The starting design is an antibody Fv set against a Paenibacillus phage portal protein, possibly just one domain of it. All structures and binding changes here are computed predictions, not measurements.

Target: MISEDIKSGMLARLEELEPGYGRYNEQMPGDAQKPAFLVSLVDSTQQKEINRRYRRSMTFAIQFFPDPGSLTQRADCLRMGERLYSQLECVVSDNILYRGSGMKYEVVDEELQFNISFSIRLIHEQETVPSLMETIEQEGHIR

Starting design: VH: QVQLQESGAELVRPGASVKLSCKASGYTFDIYLINWVKQRPGQGLEWIGNIVHVNGKTNYNQKFKDKATLTVDKSSNTAYIQLSSPTSEDSAVYYCTRQDFEYFYWGQGTTLTVSA VL: DIQLTQSPALMSASPGEKVTMTCSASSSVVDIYWYQQKPRSSPKPWIYLTSNLASGVPARFSGSGSGTSYSLTISSMEAEDAATYYCQQQRGATLTFGGGTKLELK

Structure prediction before any mutation:
Amino acid sequence: MISEDIKSGMLARLEELEPGYGRYNEQMPGDAQKPAFLVSLVDSTQQKEINRRYRRSMTFAIQFFPDPGSLTQRADCLRMGERLYSQLECVVSDNILYRGSGMKYEVVDEELQFNISFSIRLIHEQETVPSLMETIEQEGHIR
Amino acid sequence: QVQLQESGAELVRPGASVKLSCKASGYTFDIYLINWVKQRPGQGLEWIGNIVHVNGKTNYNQKFKDKATLTVDKSSNTAYIQLSSPTSEDSAVYYCTRQDFEYFYWGQGTTLTVSA
Amino acid sequence: DIQLTQSPALMSASPGEKVTMTCSASSSVVDIYWYQQKPRSSPKPWIYLTSNLASGVPARFSGSGSGTSYSLTISSMEAEDAATYYCQQQRGATLTFGGGTKLELK
Repeated sequence: MISEDIKSGMLARLEELEPGYGRYNEQMPGDAQKPAFLVSLVDSTQQKEINRRYRRSMTFAIQFFPDPGSLTQRADCLRMGERLYSQLECVVSDNILYRGSGMKYEVVDEELQFNISFSIRLIHEQETVPSLMETIEQEGHIR
Repeated sequence: QVQLQESGAELVRPGASVKLSCKASGYTFDIYLINWVKQRPGQGLEWIGNIVHVNGKTNYNQKFKDKATLTVDKSSNTAYIQLSSPTSEDSAVYYCTRQDFEYFYWGQGTTLTVSA
Repeated sequence: DIQLTQSPALMSASPGEKVTMTCSASSSVVDIYWYQQKPRSSPKPWIYLTSNLASGVPARFSGSGSGTSYSLTISSMEAEDAATYYCQQQRGATLTFGGGTKLELK
């Protein structure tokens, strides 16, 4: 699934940025150690284009939970938000490049809420899935 | 502004391992791909594989999986291709191309000649 | 694997003639890239994403197509356009090249 590939790329990038922080896909345990990131798919839309081409746009949320022992949690979140702007312009998964766009963040209750989108062009979406899924995955360059 | 500088022409005997280099300069993102492409004399272009600069992850054309080894030295922005057990079939020009999303920047090519 | 078949393999055109060459894919692809290569030179990006001209490419060149059928057109042949043209596609991380069309000046 393309959305899982993109999340995998983002999680790998977050590991490079902060190897010691927790990283979670879609769900975070109540006792998860902080600081941590939680990455989730927020929205997926698909628009038909001409000649059997489709554009799929996917928006992801990255929540950052700062160290609860930090005396500067809001500043830590603001700093992280700025780092994510520069560090998520491109992610890679299985040697496919994905371009991030539509980035924004806010800090709410000492937690960072960061949003990022990826837009993928697809061709020939059909109701029978297995062979079309292979085609979609192989053509996953972001514009 | 992106420039690729490849190693010079090589003449090798069959079986002698060879390593070609491709140095990127001009602008450095740490997430890009280096593709390697083979062109035999009078023949077309054949994709060998690629490597992710930031983490060294490789993806190979199945035909070249046992022939080519791709590596990267991240600190020098240099990618390498090593050809094992060369034969005359490996005599070709080898191109590196840097991929930044929809753009491909090509090196000048390195001629490899494997003596008979 | 996607196979790209270029037609014709060899063609000639006089100055001023319209030139069209094709690239056919074994299954649908999203986009085709085109490269121009002259003897003893590296391939040069010519057309990217099916229809966009690379920097410095003359406006007489155009690209079109969708699905499995793509073409490169020169509206009016010039002597400097004599070269071999390759098409390329990318599926996931895998690149595939066509066999080339050699365009000669008549």

Numbering runs sequentially along each chain rather than following an antibody scheme. Binder residues are marked heavy-chain or light-chain.

Heavy-chain I31, L33, V52 and F101 cover a largely nonpolar target patch formed by C90, V92 and L97, while heavy-chain N50, K57 and N59 gather around target N95. Light-chain S28 and V30 rest against target I123. Salt bridges link heavy-chain D30, K57 and E102 to target R13, D94 and R99, respectively, and light-chain D31 and R91 to target R121 and E139. This design is the first lead.

## Design 1

Q: What does heavy-chain I31V, in CDR-H1, do to binding?

A: Predicted affinity is essentially unchanged. Valine is one carbon smaller than isoleucine but meets the same target residues, R13, C90 and V92, so that carbon appears dispensable. The starting design remains the current lead.

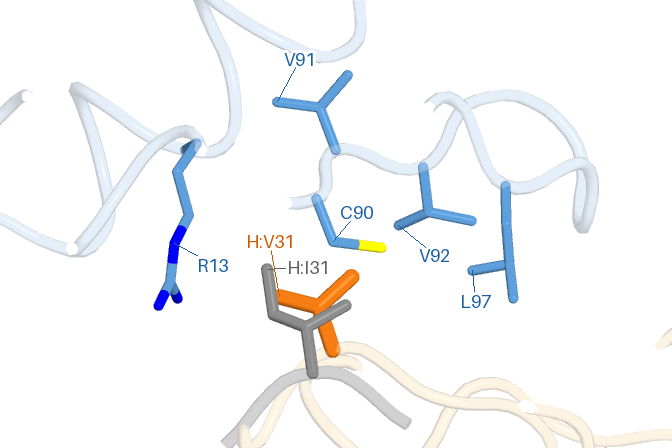
Heavy-chain I31V near target R13, C90 and V92, with the old side chain gray, the new one orange and target residues blue. Throughout, dashed lines are the polar contacts of just the one model drawn; a bond that most other predictions lack is treated as absent in the text.

## Design 2

Q: How does heavy-chain E102Y, in CDR-H3, fare?

A: Predicted binding is far weaker. The glutamate forms a salt bridge with target R99, whereas the tyrosine variant cannot be placed reliably on the target. Losing the negative charge opposite that arginine is a likely cause, though the ring's bulk may also matter. E102 stays.

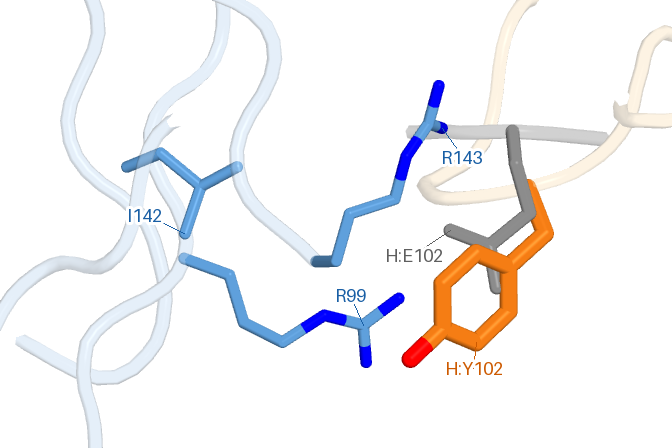
Heavy-chain E102Y, laid onto the earlier design's pose, with target R99, I142 and R143.

## Design 3

Q: What follows from light-chain L49I, in CDR-L2?

A: Predicted affinity stays about level. The leucine has no consistent contact with the target, and isoleucine only grazes target R121 and R143. Exchanging similar side chains at the fringe seems to matter little, and the current lead stands.

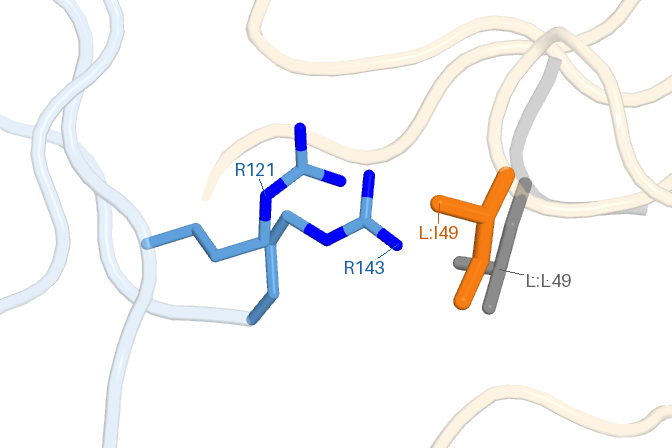
Light-chain L49I with target R121 and R143.

## Design 4

Q: What happens with heavy-chain N59W, in CDR-H2?

A: Predicted affinity is higher, and this design becomes the current lead. The asparagine lies against target N95 alone, while tryptophan spans D94 and N95. Its broad ring plausibly covers more of this target loop. The binder also settles into a different position, so the gain may not be entirely local.

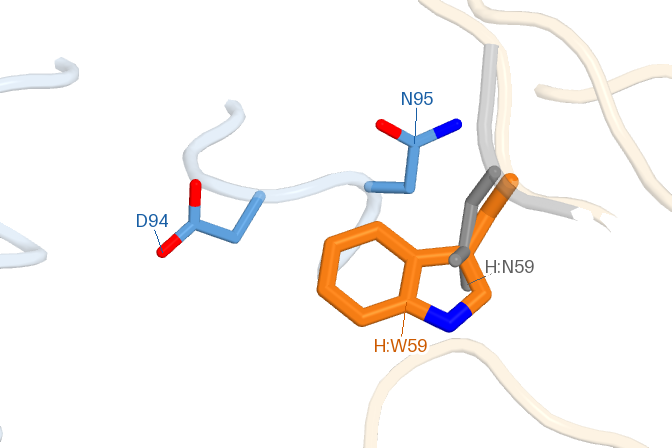
Heavy-chain N59W beside target D94 and N95.

## Design 5

Q: How does the current lead respond to light-chain V29F, in CDR-L1?

A: Its predicted binding becomes much weaker. The valine only brushes target I123, and with phenylalanine no dependable binding arrangement emerges. So light a contact hardly explains the loss, but the large ring may distort the loop that carries neighboring interface residues. V29 is retained.

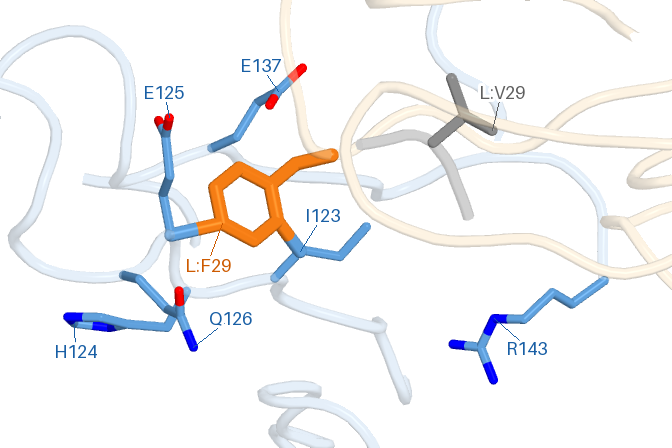
Light-chain V29F with target I123, H124, E125 and nearby residues.

## Design 6

Q: What is the effect of heavy-chain F101Y, in CDR-H3?

A: Predicted affinity is far lower, so the mutation is dropped. The phenylalanine nestles against target C90, L97, Y98 and R99, but the tyrosine variant's placement is uncertain. The two differ only by a hydroxyl, which suggests that this site lacks either the room or a partner for a polar group.

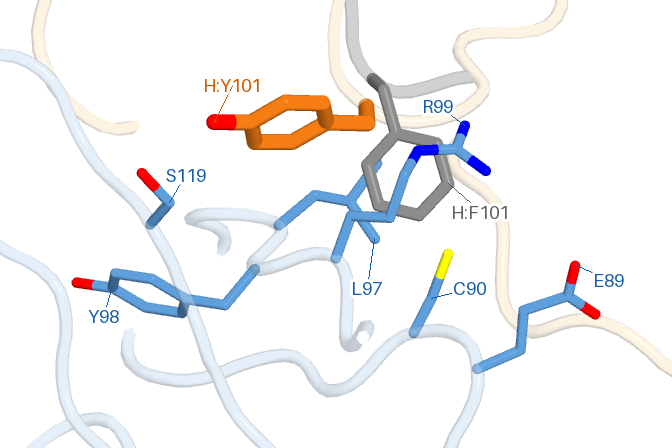
Heavy-chain F101Y among target C90, L97, Y98 and R99.

## Design 7

Q: What comes of reversing a charge with light-chain R91D, in CDR-L3?

A: Predicted binding is weaker. In the current lead the arginine no longer holds its original salt bridge, and neither it nor aspartate touches the target consistently. Direct contacts therefore offer no explanation, although target glutamates such as E137 could repel an added negative charge. R91 stays.

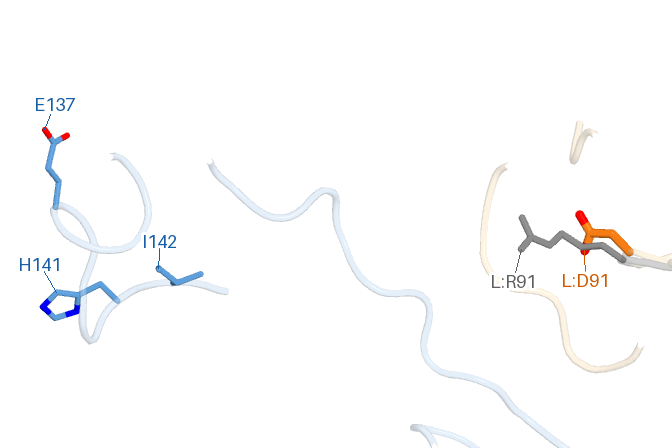
Light-chain R91D with target E137, H141 and I142.

## Design 8

Q: How does heavy-chain L33F, in CDR-H1, affect binding?

A: The result is much lower predicted affinity. Leucine fits against target N95 and L97, while the phenylalanine variant has no trustworthy modelled position. Both side chains are nonpolar, so the ring's size and flat shape are the likelier problem. The current lead is unchanged.

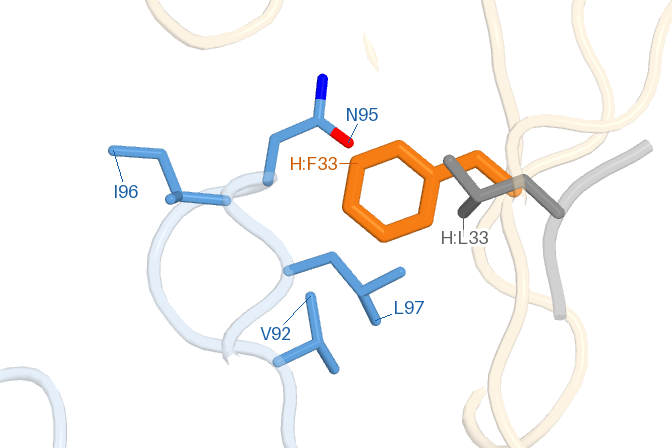
Heavy-chain L33F near target V92, N95, I96 and L97.

## Design 9

Q: What does light-chain V30L, in CDR-L1, bring?

A: Stronger predicted binding makes this the current lead, carrying heavy-chain N59W forward. Like valine, leucine contacts target R121 and I123 and makes a backbone hydrogen bond to R53. It also presses against R53 and E137, suggesting that its longer reach fills spare room. As the binder repositions, light-chain R91 gains a salt bridge with target E125 and a contact with T135, which may contribute.

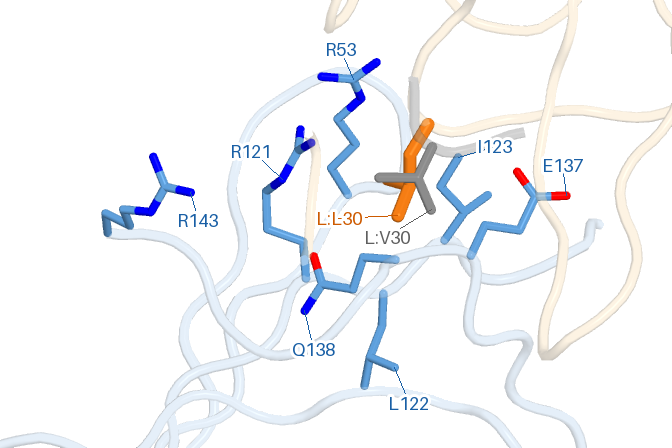
Light-chain V30L among target R53, R121, I123 and E137.

## Design 10

Q: How does heavy-chain I31Q compare with the current lead?

A: Its predicted affinity is lower. Glutamine still meets target R13 and C90 and adds a hydrogen bond to the C90 backbone, but it loses V92. Elsewhere, light-chain S66 gains a hydrogen bond to target N51, and light-chain R91 leaves T135. The new bonds seem a poor trade for a compact nonpolar fit, and I31 stays.

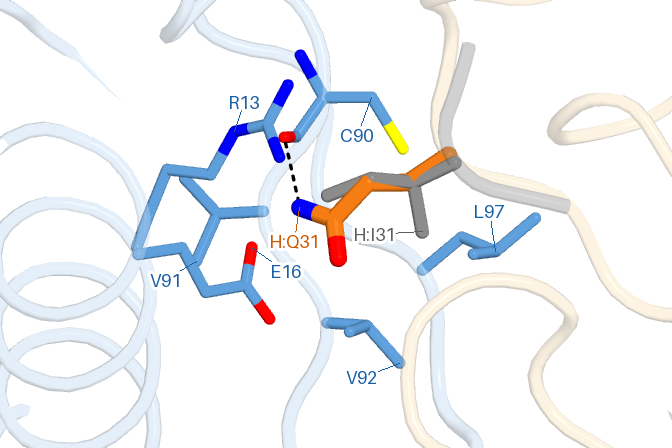
Heavy-chain I31Q near target R13, C90 and V92.

## Design 11

Q: What happens with heavy-chain F29N, in CDR-H1?

A: Predicted binding is stronger, and the mutation joins the current lead. Neither side chain makes lasting contact with the target, so the effect is presumably indirect, perhaps through loop shape. The binder moves: light-chain S66 gains a hydrogen bond to target N51, while light-chain L30 and R91 lose target E137 and T135, respectively. These exchanges do not clearly explain the gain.

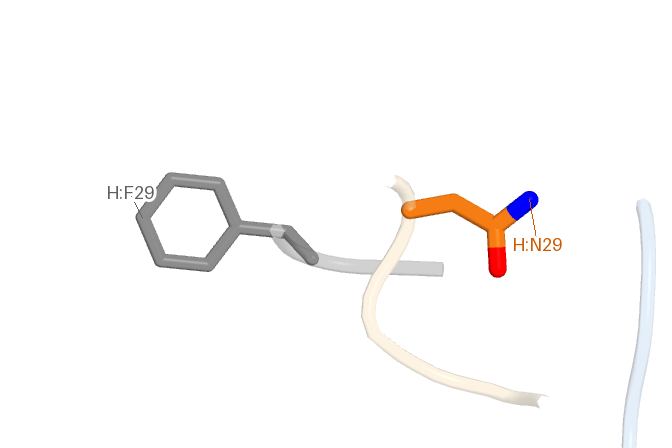
Heavy-chain F29N, with no target residue close enough to be drawn.

## Design 12

Q: What does heavy-chain N50H, in CDR-H2, do?

A: It lowers predicted affinity. Histidine keeps the asparagine's hydrogen bond to target N95 and also leans against that residue. However, heavy-chain L33 loses N95, and heavy-chain W59 loses both D94 and N95. The larger side chain appears to make its contact at its neighbors' expense, so N50 is kept.

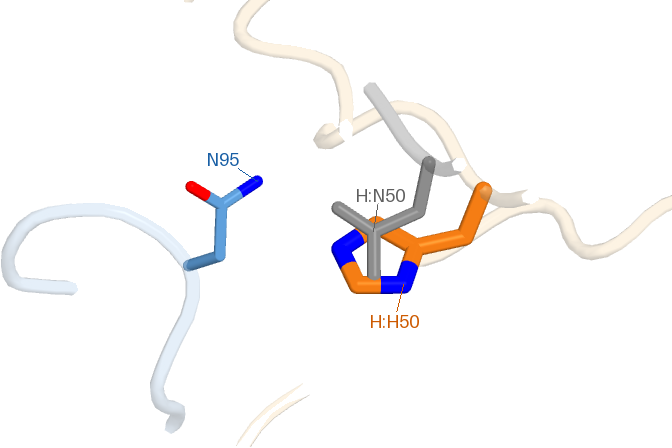
Heavy-chain N50H beside target N95.

## Design 13

Q: What is the outcome of heavy-chain L33Q?

A: Predicted binding is far weaker, and the current lead holds. Leucine's contacts with target N95 and L97 give way to a complex too uncertain to interpret. Together with the phenylalanine result, this suggests that the position needs both leucine's shape and its nonpolar character.

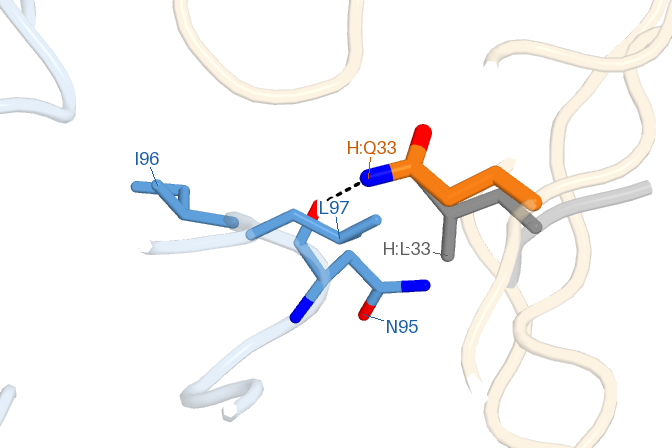
Heavy-chain L33Q with target N95, I96 and L97.

## Design 14

Q: How does heavy-chain D100W, in CDR-H3, turn out?

A: With higher predicted affinity, it becomes the current lead. Aspartate just skims target L97, and tryptophan lightly touches C90, L97 and R99, while light-chain S66 loses its hydrogen bond to target N51. Such faint contacts leave the cause unclear. Replacing a charge with a ring beside the nonpolar patch may help, as might a change in how the loop is supported.

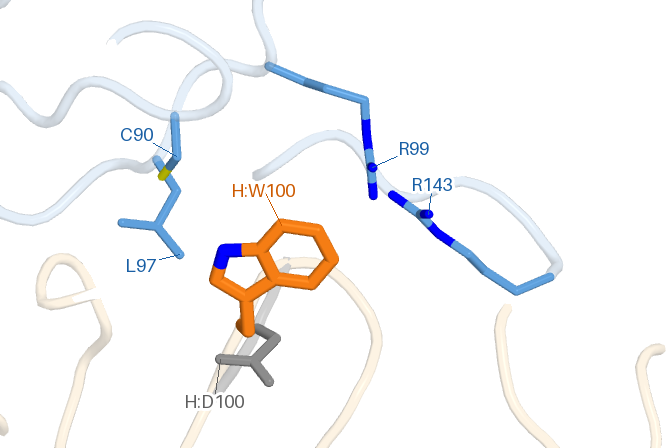
Heavy-chain D100W near target C90, L97 and R99.

## Design 15

Q: What follows from heavy-chain F101H?

A: Predicted affinity falls to a much lower level. The phenylalanine contacts target C90, L97, Y98 and R99, but with histidine the binder's position cannot be established. A smaller polar ring thus fares poorly, as the larger tyrosine does, pointing to polarity as a shared problem. F101 remains.

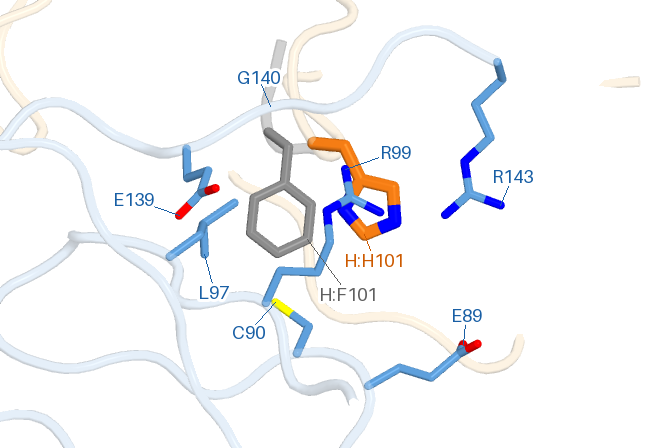
Heavy-chain F101H, laid onto the earlier design's pose, with target C90, L97, R99 and nearby residues.

## Design 16

Q: How does heavy-chain I31Y change binding?

A: Predicted binding is weaker, so the current lead stands. Tyrosine preserves the contacts with target R13, C90 and V92 and adds a hydrogen bond to E16, so lost contacts cannot account for the result. Taken with the valine and glutamine variants, it suggests a preference for compact, nonpolar side chains.

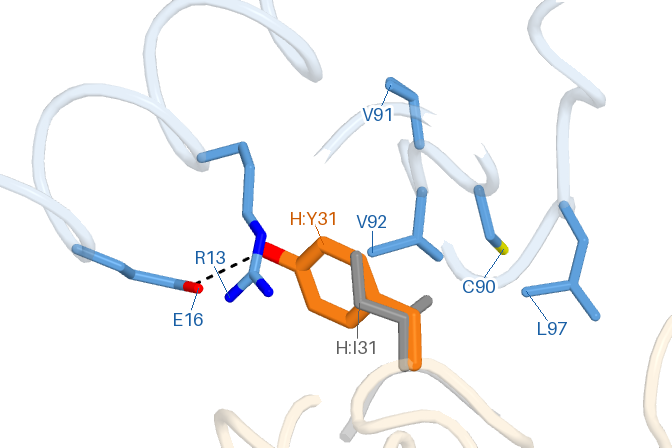
Heavy-chain I31Y near target R13, E16, C90 and V92.

## What this target wants

The best design overall is design 14, combining heavy-chain F29N+N59W+D100W with light-chain V30L. Its predicted binding is far stronger than the starting design's, and its interface is modelled with confidence.

Final design: VH: QVQLQESGAELVRPGASVKLSCKASGYTNDIYLINWVKQRPGQGLEWIGNIVHVNGKTWYNQKFKDKATLTVDKSSNTAYIQLSSPTSEDSAVYYCTRQWFEYFYWGQGTTLTVSA VL: DIQLTQSPALMSASPGEKVTMTCSASSSVLDIYWYQQKPRSSPKPWIYLTSNLASGVPARFSGSGSGTSYSLTISSMEAEDAATYYCQQQRGATLTFGGGTKLELK

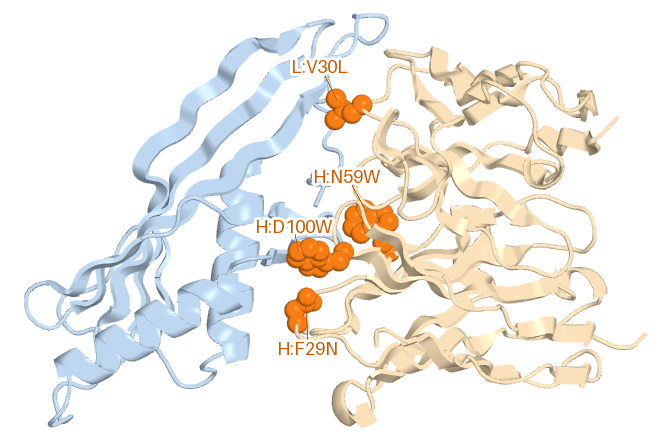
The whole final complex, with the target pale blue, the binder pale orange and side chains that differ from the start as orange spheres.

The predictions favor closely fitting nonpolar side chains over target C90, V92 and L97: phenylalanine at heavy-chain 101, leucine at heavy-chain 33, and isoleucine or valine at heavy-chain 31. Around target D94 and N95, they favor a small hydrogen-bonding asparagine at heavy-chain 50 and a broad tryptophan at heavy-chain 59. Leucine at light-chain 30 suits target R53, R121 and I123. Heavy-chain N29 and W100 are also favored, for less certain reasons.

Complementary charges complete the modelled interface. Heavy-chain E102 pairs with target R99, and light-chain R91 with target E125. Heavy-chain D30 and light-chain D31 pair with target R13 and R121, although neither binder position is varied here.

The predictions argue against polar rings at heavy-chain 101, bulky or polar replacements at heavy-chain 31 and 33, and larger rings in place of heavy-chain N50 or light-chain V29. They also disfavor giving up the charge of heavy-chain E102 or reversing that of light-chain R91. On the nonpolar patch, an extra hydrogen bond appears to be worth less than a side chain that fits.